Designing a minibinder for a DinB-like protein

The target is a DinB-like domain-containing protein from Deinococcus, possibly a single domain of it. The site lies almost entirely on helices, drawn from stretches near the two ends of the chain, and mixes hydrophobic, polar and charged residues.

Target sequence: MPEELAHYRSRGARALVLLHEQQLRQCVEAVKQAKAQGISLPITAEEHYQSLDVLLHHILRSARIYLLRICQNLKLPTPEIGPVPDIGNLPTQTDQYLDDLLARWRLPLAAVTDAQMEPDPELYFAGMPYWVDAMLEHAVMHPVRHEFQLRELMRQG

Starting minibinder, 63 residues: RFKYLIQYLAYFISKNIKEKKNKDEAMKEIDEIEKIIKVFFGDEDSLKAIQIVRKFVEFYYDQ

The two are predicted to dock like this:
Amino acid sequence: MPEELAHYRSRGARALVLLHEQQLRQCVEAVKQAKAQGISLPITAEEHYQSLDVLLHHILRSARIYLLRICQNLKLPTPEIGPVPDIGNLPTQTDQYLDDLLARWRLPLAAVTDAQMEPDPELYFAGMPYWVDAMLEHAVMHPVRHEFQLRELMRQG
Amino acid sequence: RFKYLIQYLAYFISKNIKEKKNKDEAMKEIDEIEKIIKVFFGDEDSLKAIQIVRKFVEFYYDQ
């Protein structure tokens, strides 16, 4: 663990990639625990809350899209990350897909410099920060938010 | 409340990159924040958010 990604040029990028991996794995485990407990998602207008497998699909798809957008912003080659398995296949395919996704997450950002991580007033999209550090932070926090919601539901009783 | 701790994570990461604090100084700051949270909030989710910040610091200084 201490030597993981030691070749990264940016300590911040290395730390965020490792943190993202940890938090995404913990979130997927929270979904599995919620399924085992028979948790029902609250009835809302949010399409991602139709079922725990729909939510899991959304979580995995978002992780894929964050990396693709970060690579696009940096004009780096995008990694070949397959589409998220269809919702009906998630019970049997999630673990392998997650491993493949996270292995690909480790590859493209090794040469990112601290300068490229800095806020850039020209890198805003629709009024939101679009520079690499901001996108990485959002990628980490997305599964954290979902895990937090699931843990709250699992505590209700 | 959890949203405020997420915003603190982003701020703390930026601060550590720019101010070049060593690991011990960063962990002392986190320890002081944790004391405050334990006294006034004490809930499991607030403590989990602090552990996420600790893990970032461990990864950041782990070279």

Every structure and every judgment of binding here comes from prediction, and none has been measured. The starting design has no reliable placement on the target. Substitutions are always in the binder, and each variant is compared with the parent sequence, the best design so far.

1. What happens on changing phenylalanine 2 to isoleucine, phenylalanine 59 to methionine and tyrosine 60 to glutamine? Result: The variant is a poorer predicted binder. It loses three aromatic rings, one in the opening loop and two in helix 3. Neither design docks reliably, so contacts cannot explain the difference.

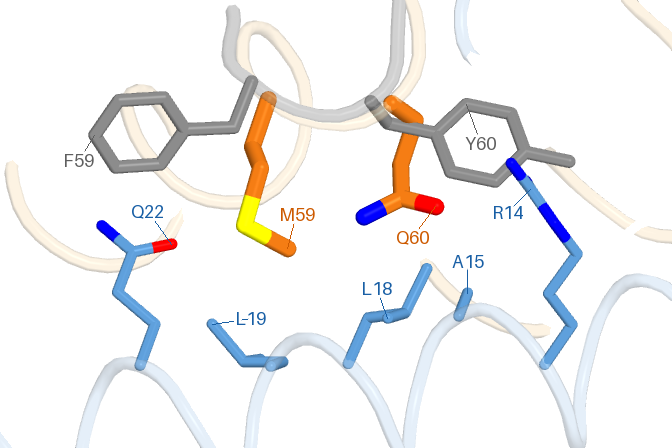
Phenylalanine 59 to methionine and tyrosine 60 to glutamine near target Ala15, Leu18 and Leu19, with the old binder overlaid on the new pose, old side chains gray, new ones orange and target residues blue. In every panel, a dashed line is a polar contact in that particular model; a bond that most other predictions lack is treated as absent in the text.

2. What does changing leucine 9 to isoleucine do? Result: It gives a far better predicted binder, which becomes the parent sequence. The binder now has a defined placement, with Ile9 in helix 1 against target Met141. Both side chains are hydrophobic and equal in size, so the gain probably comes from shape: isoleucine branches closer to the backbone.

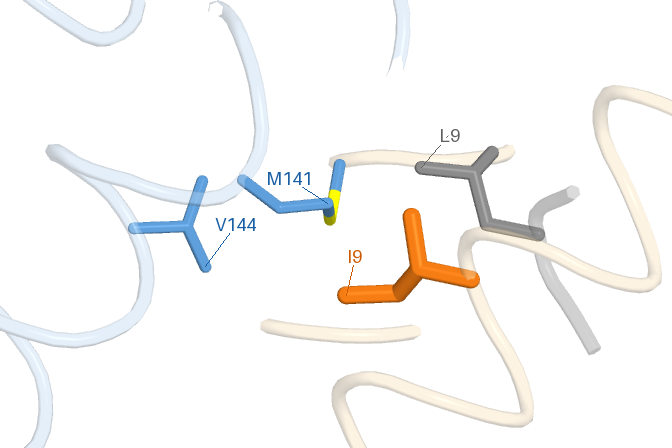
Leucine 9 to isoleucine beside target Met141 and Val144.

3. How do alanine 10 to glutamine and isoleucine 17 to arginine fare? Result: This is a better predicted binder, and both helix 1 substitutions join the parent sequence. The old residues only graze the target. Gln10 now rests on target Met141, while Arg17 lies against target Gly12 and forms salt bridges with Glu118, Asp133 and Glu137. A long, positive side chain plausibly suits this acidic patch, though neither substitution is tested alone.

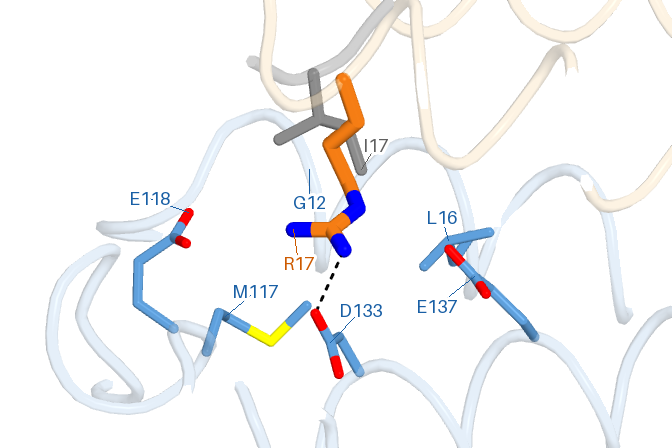
Isoleucine 17 to arginine among target Gly12, Glu118, Asp133 and Glu137.

4. What follows from isoleucine 6 to arginine with arginine 17 to asparagine? Result: The pair makes a far poorer predicted binder. Ile6 nestles among target Met141, Val144, Arg145 and Phe148, whereas Arg6 meets Ala134 and Glu137 as the binder shifts. Asn17 offers a hydrogen bond to target Glu118 in place of the salt bridges. Either loss could matter.

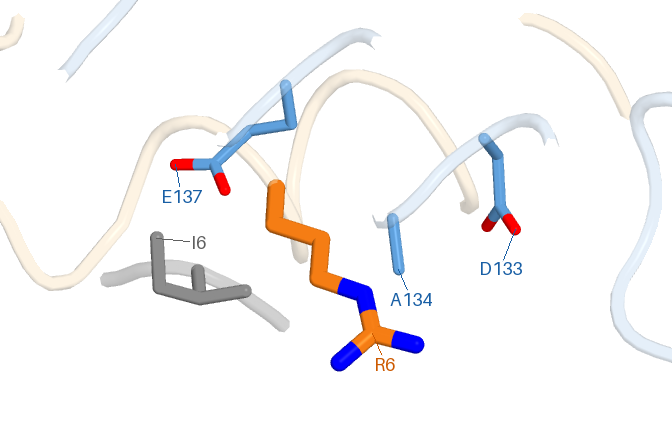
Isoleucine 6 to arginine near target Ala134 and Glu137, with the old binder overlaid on the new pose.

5. What about aspartate 45 to isoleucine and glutamine 63 to methionine? Result: Predicted binding is far poorer. In helix 3, Ile45 still touches target Phe148 but cannot pair with Arg155. Terminal Met63 gains contact with target Met1 and Leu18, which glutamine lacks. Binder Phe2, Leu5 and Ile6 each lose contacts, which may outweigh that gain.

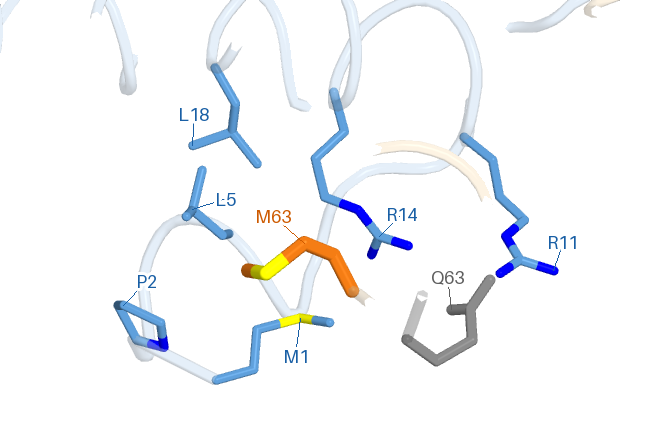
Glutamine 63 to methionine near target Met1, Arg14 and Leu18.

6. How does the design respond to isoleucine 13 to histidine, phenylalanine 59 to tyrosine and tyrosine 61 to alanine? Result: It is a far poorer predicted binder, with no dependable placement. In the parent sequence, Ile13 meets target Glu137, Phe59 covers target Ala15, Leu18 and Leu19, and Tyr61 hardly participates. Added polarity at 13 or 59 may be responsible.

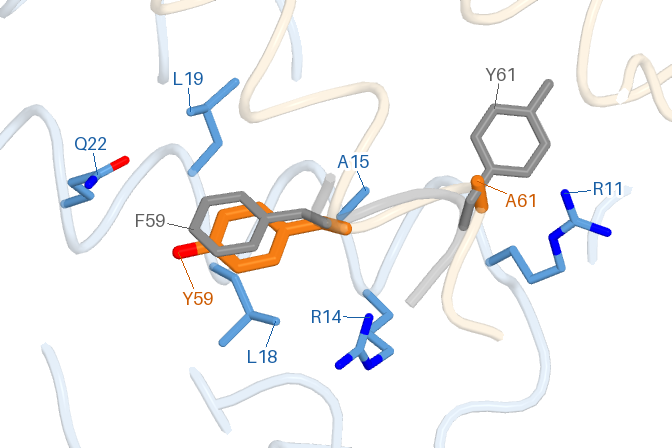
Phenylalanine 59 to tyrosine and tyrosine 61 to alanine near target Arg11, Ala15, Leu18 and Leu19.

7. What is the effect of phenylalanine 2 to tyrosine? Result: Predicted binding is about the same, and the parent sequence keeps Phe2. Either ring lies against target Phe148, Gln149 and Glu152. Tyrosine adds a hydrogen bond to Glu152, perhaps worth little because water competes for it.

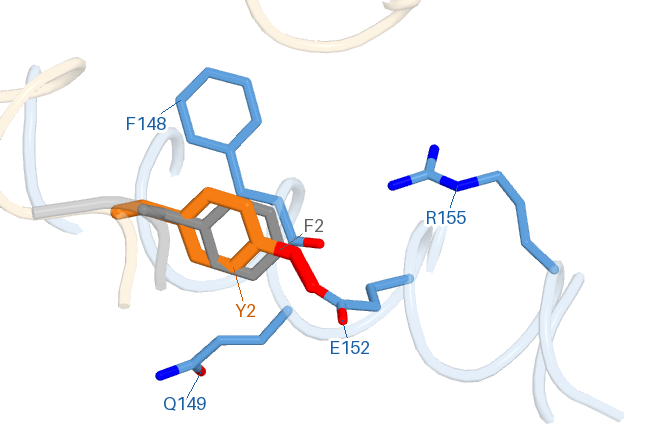
Phenylalanine 2 to tyrosine beside target Phe148, Gln149 and Glu152.

8. What comes of aspartate 45 to serine, alanine 49 to glycine and phenylalanine 56 to glutamine? Result: A far poorer predicted binder emerges, and its placement is uncertain. Asp45 and, faintly, Ala49 touch target Phe148 in the parent sequence, while Phe56 covers target Ala15, Leu16 and Leu19. Polar glutamine probably suits that hydrophobic patch less well, and glycine may loosen helix 3.

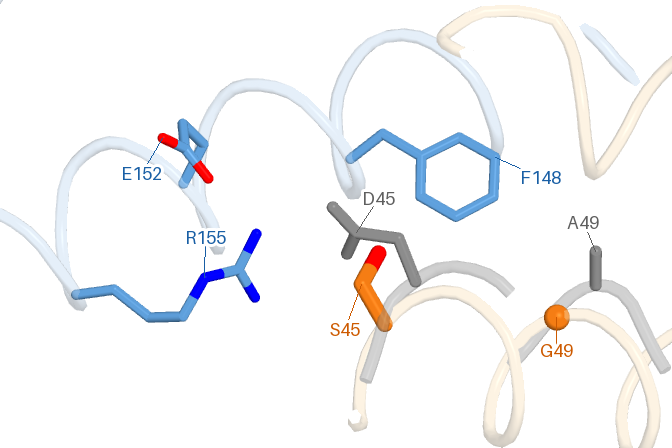
Aspartate 45 to serine and alanine 49 to glycine near target Phe148, Glu152 and Arg155, with the variant overlaid on the earlier pose.

9. How do phenylalanine 2 to leucine, lysine 55 to tyrosine and tyrosine 61 to methionine perform? Result: Together they give a far poorer predicted binder. Leu2 keeps target Phe148 but gives up Gln149 and Glu152, and Tyr55 keeps target Gln22 but gives up Leu19. Position 61 stays peripheral. New contacts elsewhere apparently fail to compensate.

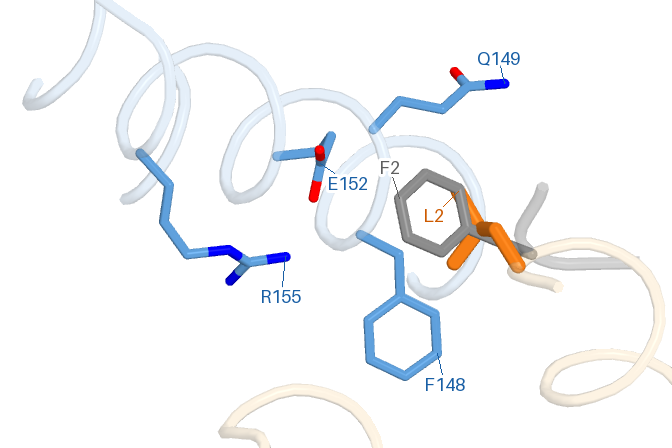
Phenylalanine 2 to leucine near target Phe148, Gln149 and Glu152.

10. What happens with phenylalanine 2 to leucine, isoleucine 13 to leucine and arginine 17 to glutamate? Result: This variant is a far poorer predicted binder. Leu2 again holds only target Phe148, and Leu13 merely brushes the surface. Glu17 replaces salt bridges with a negative charge near target Asp114, Asp133 and Glu137, so repulsion probably contributes.

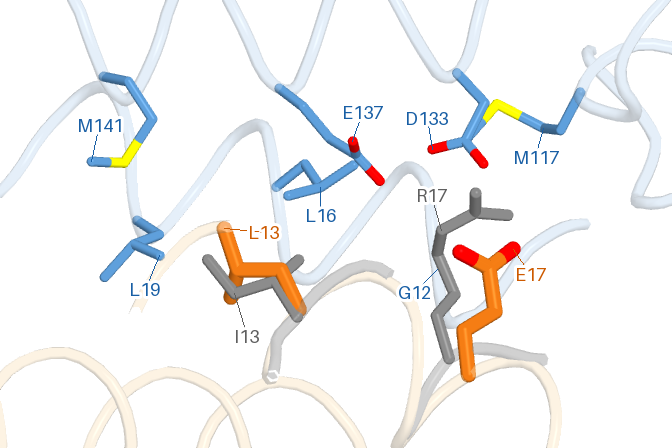
Arginine 17 to glutamate and isoleucine 13 to leucine near target Asp133, Glu137 and Met141.

11. What do aspartate 45 to phenylalanine, isoleucine 52 to methionine and aspartate 62 to tryptophan do? Result: They make a poorer predicted binder. Phe45 keeps target Phe148 without the Arg155 salt bridge, and Met52 loses target Leu19. In the tail, Trp62 trades a backbone hydrogen bond with target Arg14 for packing around Met1 and Leu18. Extra hydrophobic bulk seems not to ensure a closer fit.

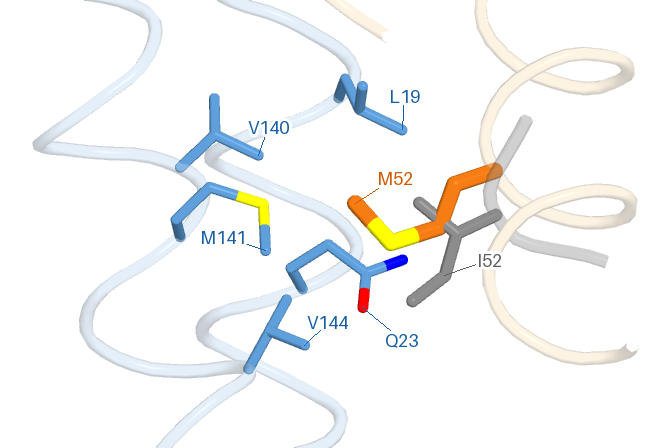
Isoleucine 52 to methionine among target Leu19, Gln23 and Val144.

12. How does tyrosine 60 to alanine compare? Result: The alanine variant is a poorer predicted binder. Tyr60 lies across target Arg11, Gly12 and Ala15, while alanine scarcely reaches the target. This lone substitution suggests that a large ring is useful over the space left by small target residues.

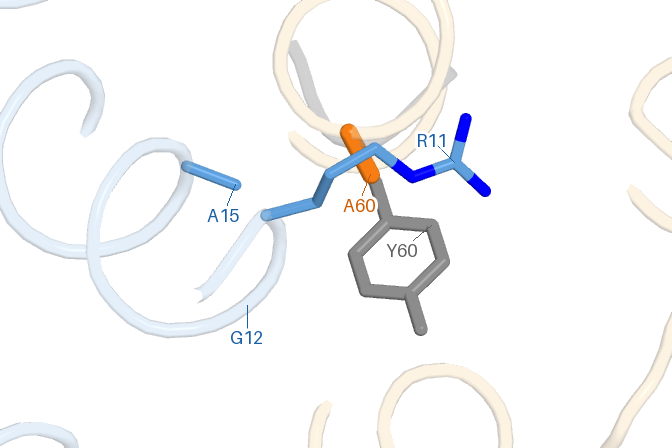
Tyrosine 60 to alanine opposite target Arg11, Gly12 and Ala15.

13. What follows from isoleucine 13 to valine, serine 14 to phenylalanine and arginine 17 to glutamine? Result: The design becomes a far poorer predicted binder. It shifts, Val13 has no lasting contact, and Phe14 reaches target Glu118 and Pro119. Neutral Gln17 cannot form arginine's salt bridges, which is one likely cost.

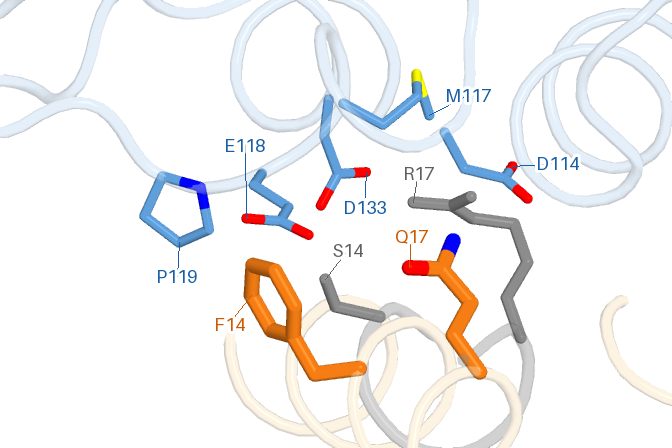
Arginine 17 to glutamine and serine 14 to phenylalanine near target Asp114, Glu118 and Pro119, with the old binder overlaid on the new pose.

14. What about lysine 18 to arginine, phenylalanine 56 to alanine and aspartate 62 to glutamate? Result: These yield a far poorer predicted binder. The binder moves, position 18 loses its salt bridge to target Asp133, and Ala56 only skims target Ala15 and Leu19. Glu62 retains the backbone hydrogen bond with target Arg14. The missing ring and salt bridge may both count.

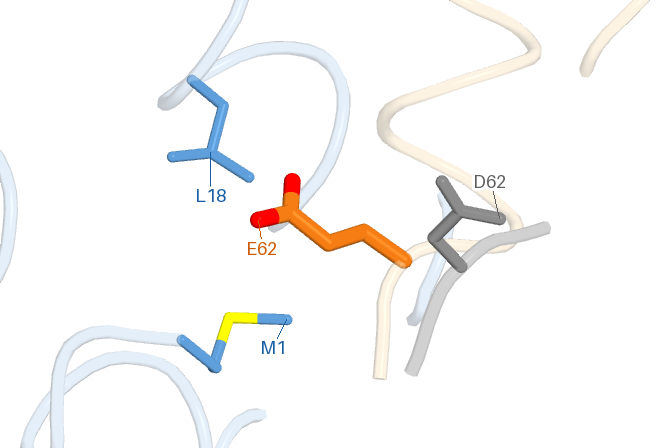
Aspartate 62 to glutamate near target Met1 and Leu18.

15. What is the effect of leucine 5 to alanine? Result: The variant is a comparable predicted binder, and Leu5 stays. Alanine still touches target Phe148, so bulk seems unnecessary at this helix 1 position. Target Glu137 loses its salt bridge with binder Arg17 but gains a hydrogen bond from binder Gln10.

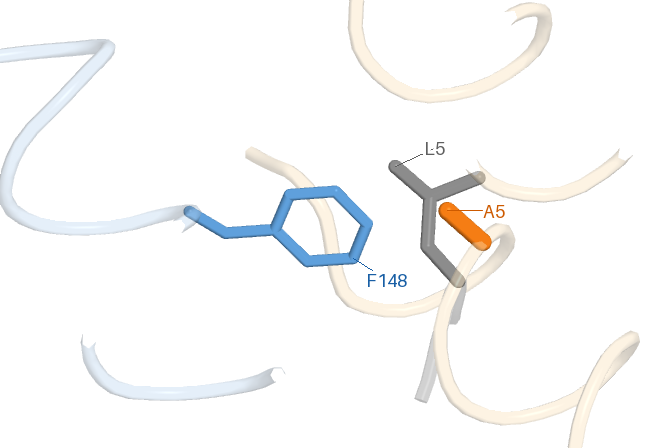
Leucine 5 to alanine beside target Phe148.

16. How do isoleucine 9 to asparagine and lysine 55 to tyrosine fare? Result: Predicted binding is far poorer. Asn9 touches target Met141 but loses Phe148, which Ile9 reaches in the parent sequence, and Tyr55 again loses target Leu19. A polar amide probably suits this hydrophobic surface badly, though the two effects cannot be separated.

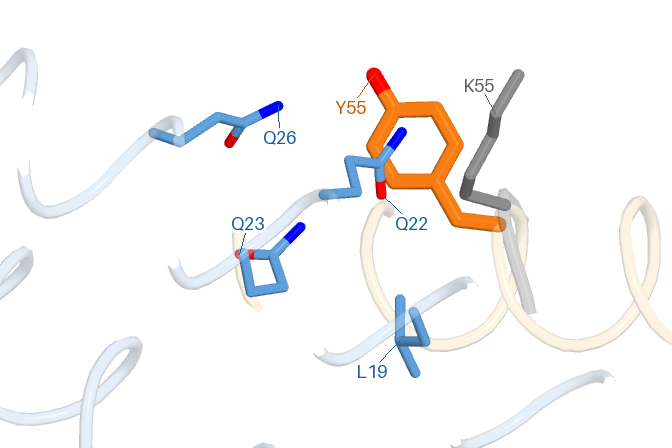
Lysine 55 to tyrosine near target Leu19 and Gln22.

17. What comes of glutamate 44 to arginine and phenylalanine 56 to leucine? Result: The combination is a far poorer predicted binder. Glu44 pairs with target Arg155, whereas Arg44 brings a like charge beside it and pairs with Glu152. Leu56 keeps the ring's partners, but the binder shifts. Charge reversal or the smaller side chain could be the cause.

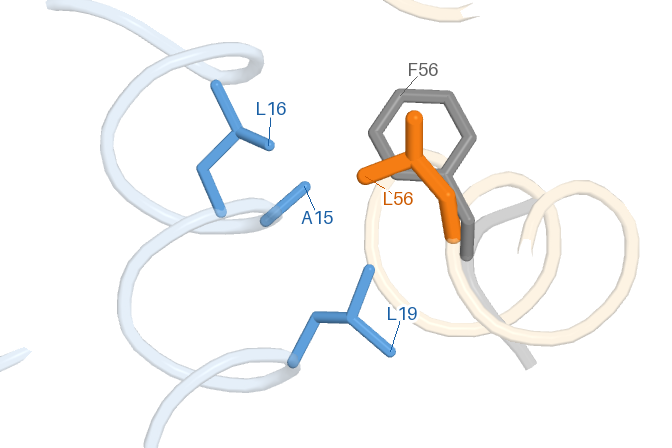
Phenylalanine 56 to leucine against target Ala15, Leu16 and Leu19.

18. What happens with isoleucine 6 to leucine, aspartate 45 to asparagine and glutamine 63 to glutamate? Result: The variant is a better predicted binder and becomes the parent sequence. Leu6 keeps isoleucine's partners. Asn45 gives up the salt bridge to target Arg155, but removes a negative charge near Glu152 and hydrogen bonds to the Phe148 backbone. Glu63 turns a faint contact with target Arg11 into a salt bridge. Any of the three may help.

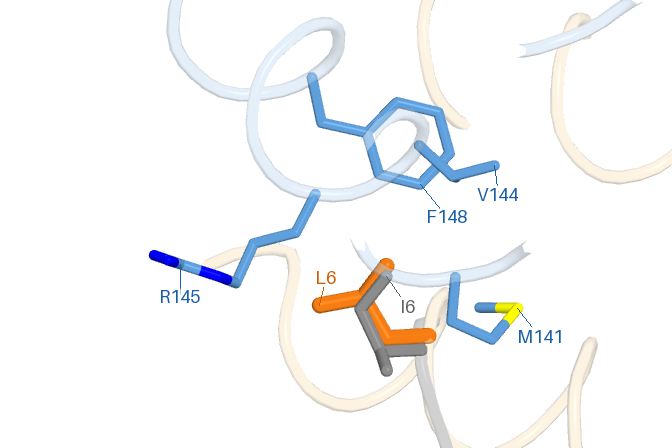
Isoleucine 6 to leucine among target Met141, Val144, Arg145 and Phe148.

19. How do glutamine 10 to lysine, asparagine 45 to tryptophan and tyrosine 60 to glutamate perform? Result: They produce a far poorer predicted binder. As the binder shifts, Lys10 exchanges target His138 and Met141 for salt bridges with Asp133 and Glu137. Trp45 packs more widely but loses the backbone hydrogen bond, and Glu60 uncovers target Gly12 and Ala15. The added charge pairs apparently do not offset these losses.

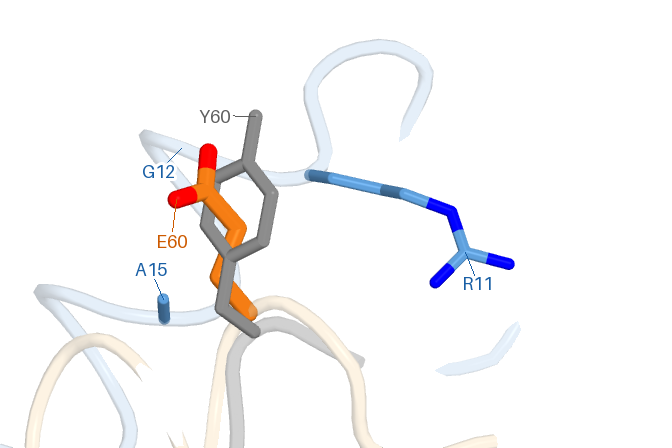
Tyrosine 60 to glutamate opposite target Arg11, Gly12 and Ala15.

The best design overall is variant 18, a far better predicted binder than the start, with a confidently modelled interface. It carries Leu6, Ile9, Gln10, Arg17, Asn45 and Glu63.

Final sequence: RFKYLLQYIQYFISKNRKEKKNKDEAMKEIDEIEKIIKVFFGDENSLKAIQIVRKFVEFYYDE

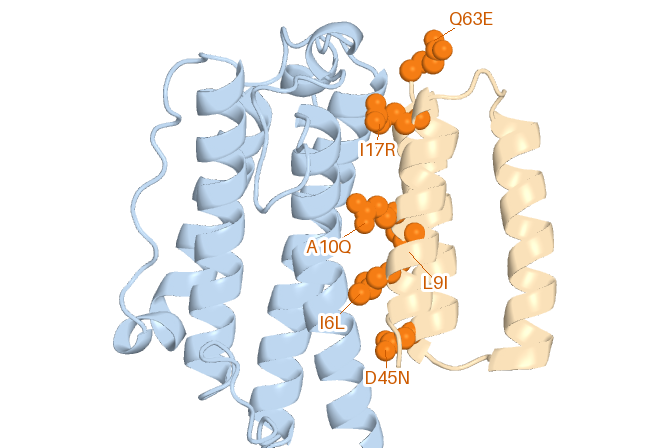
The final complex, with the target pale blue, the binder pale orange and side chains that differ from the start as orange spheres.

The predictions favor a binder that covers two hydrophobic patches. Binder Leu6 and Ile9 fit the surface around target Met141 and Phe148, with an aromatic ring at position 2 alongside. Isoleucine at 9 is the clearest single gain. Binder Ile52, Phe56, Phe59 and Tyr60 cover the stretch around target Ala15 and Leu19, where the ring at 60 has direct support.

Around these patches, the predictions favor matched polar groups: binder Arg17 and Lys18 at the acidic patch around target Asp133, Gln10 at target His138, Asn45 at the target Phe148 backbone, and Glu44 and Glu63 at target Arg151 and Arg11 respectively. They disfavor polar or charged residues at binder positions 6 and 9, a neutral or acidic residue at 17, large hydrophobic residues at 45, and loss of the rings at 56 and 60. Most of these preferences are inferred from substitutions made together, so they are less certain than those tested alone.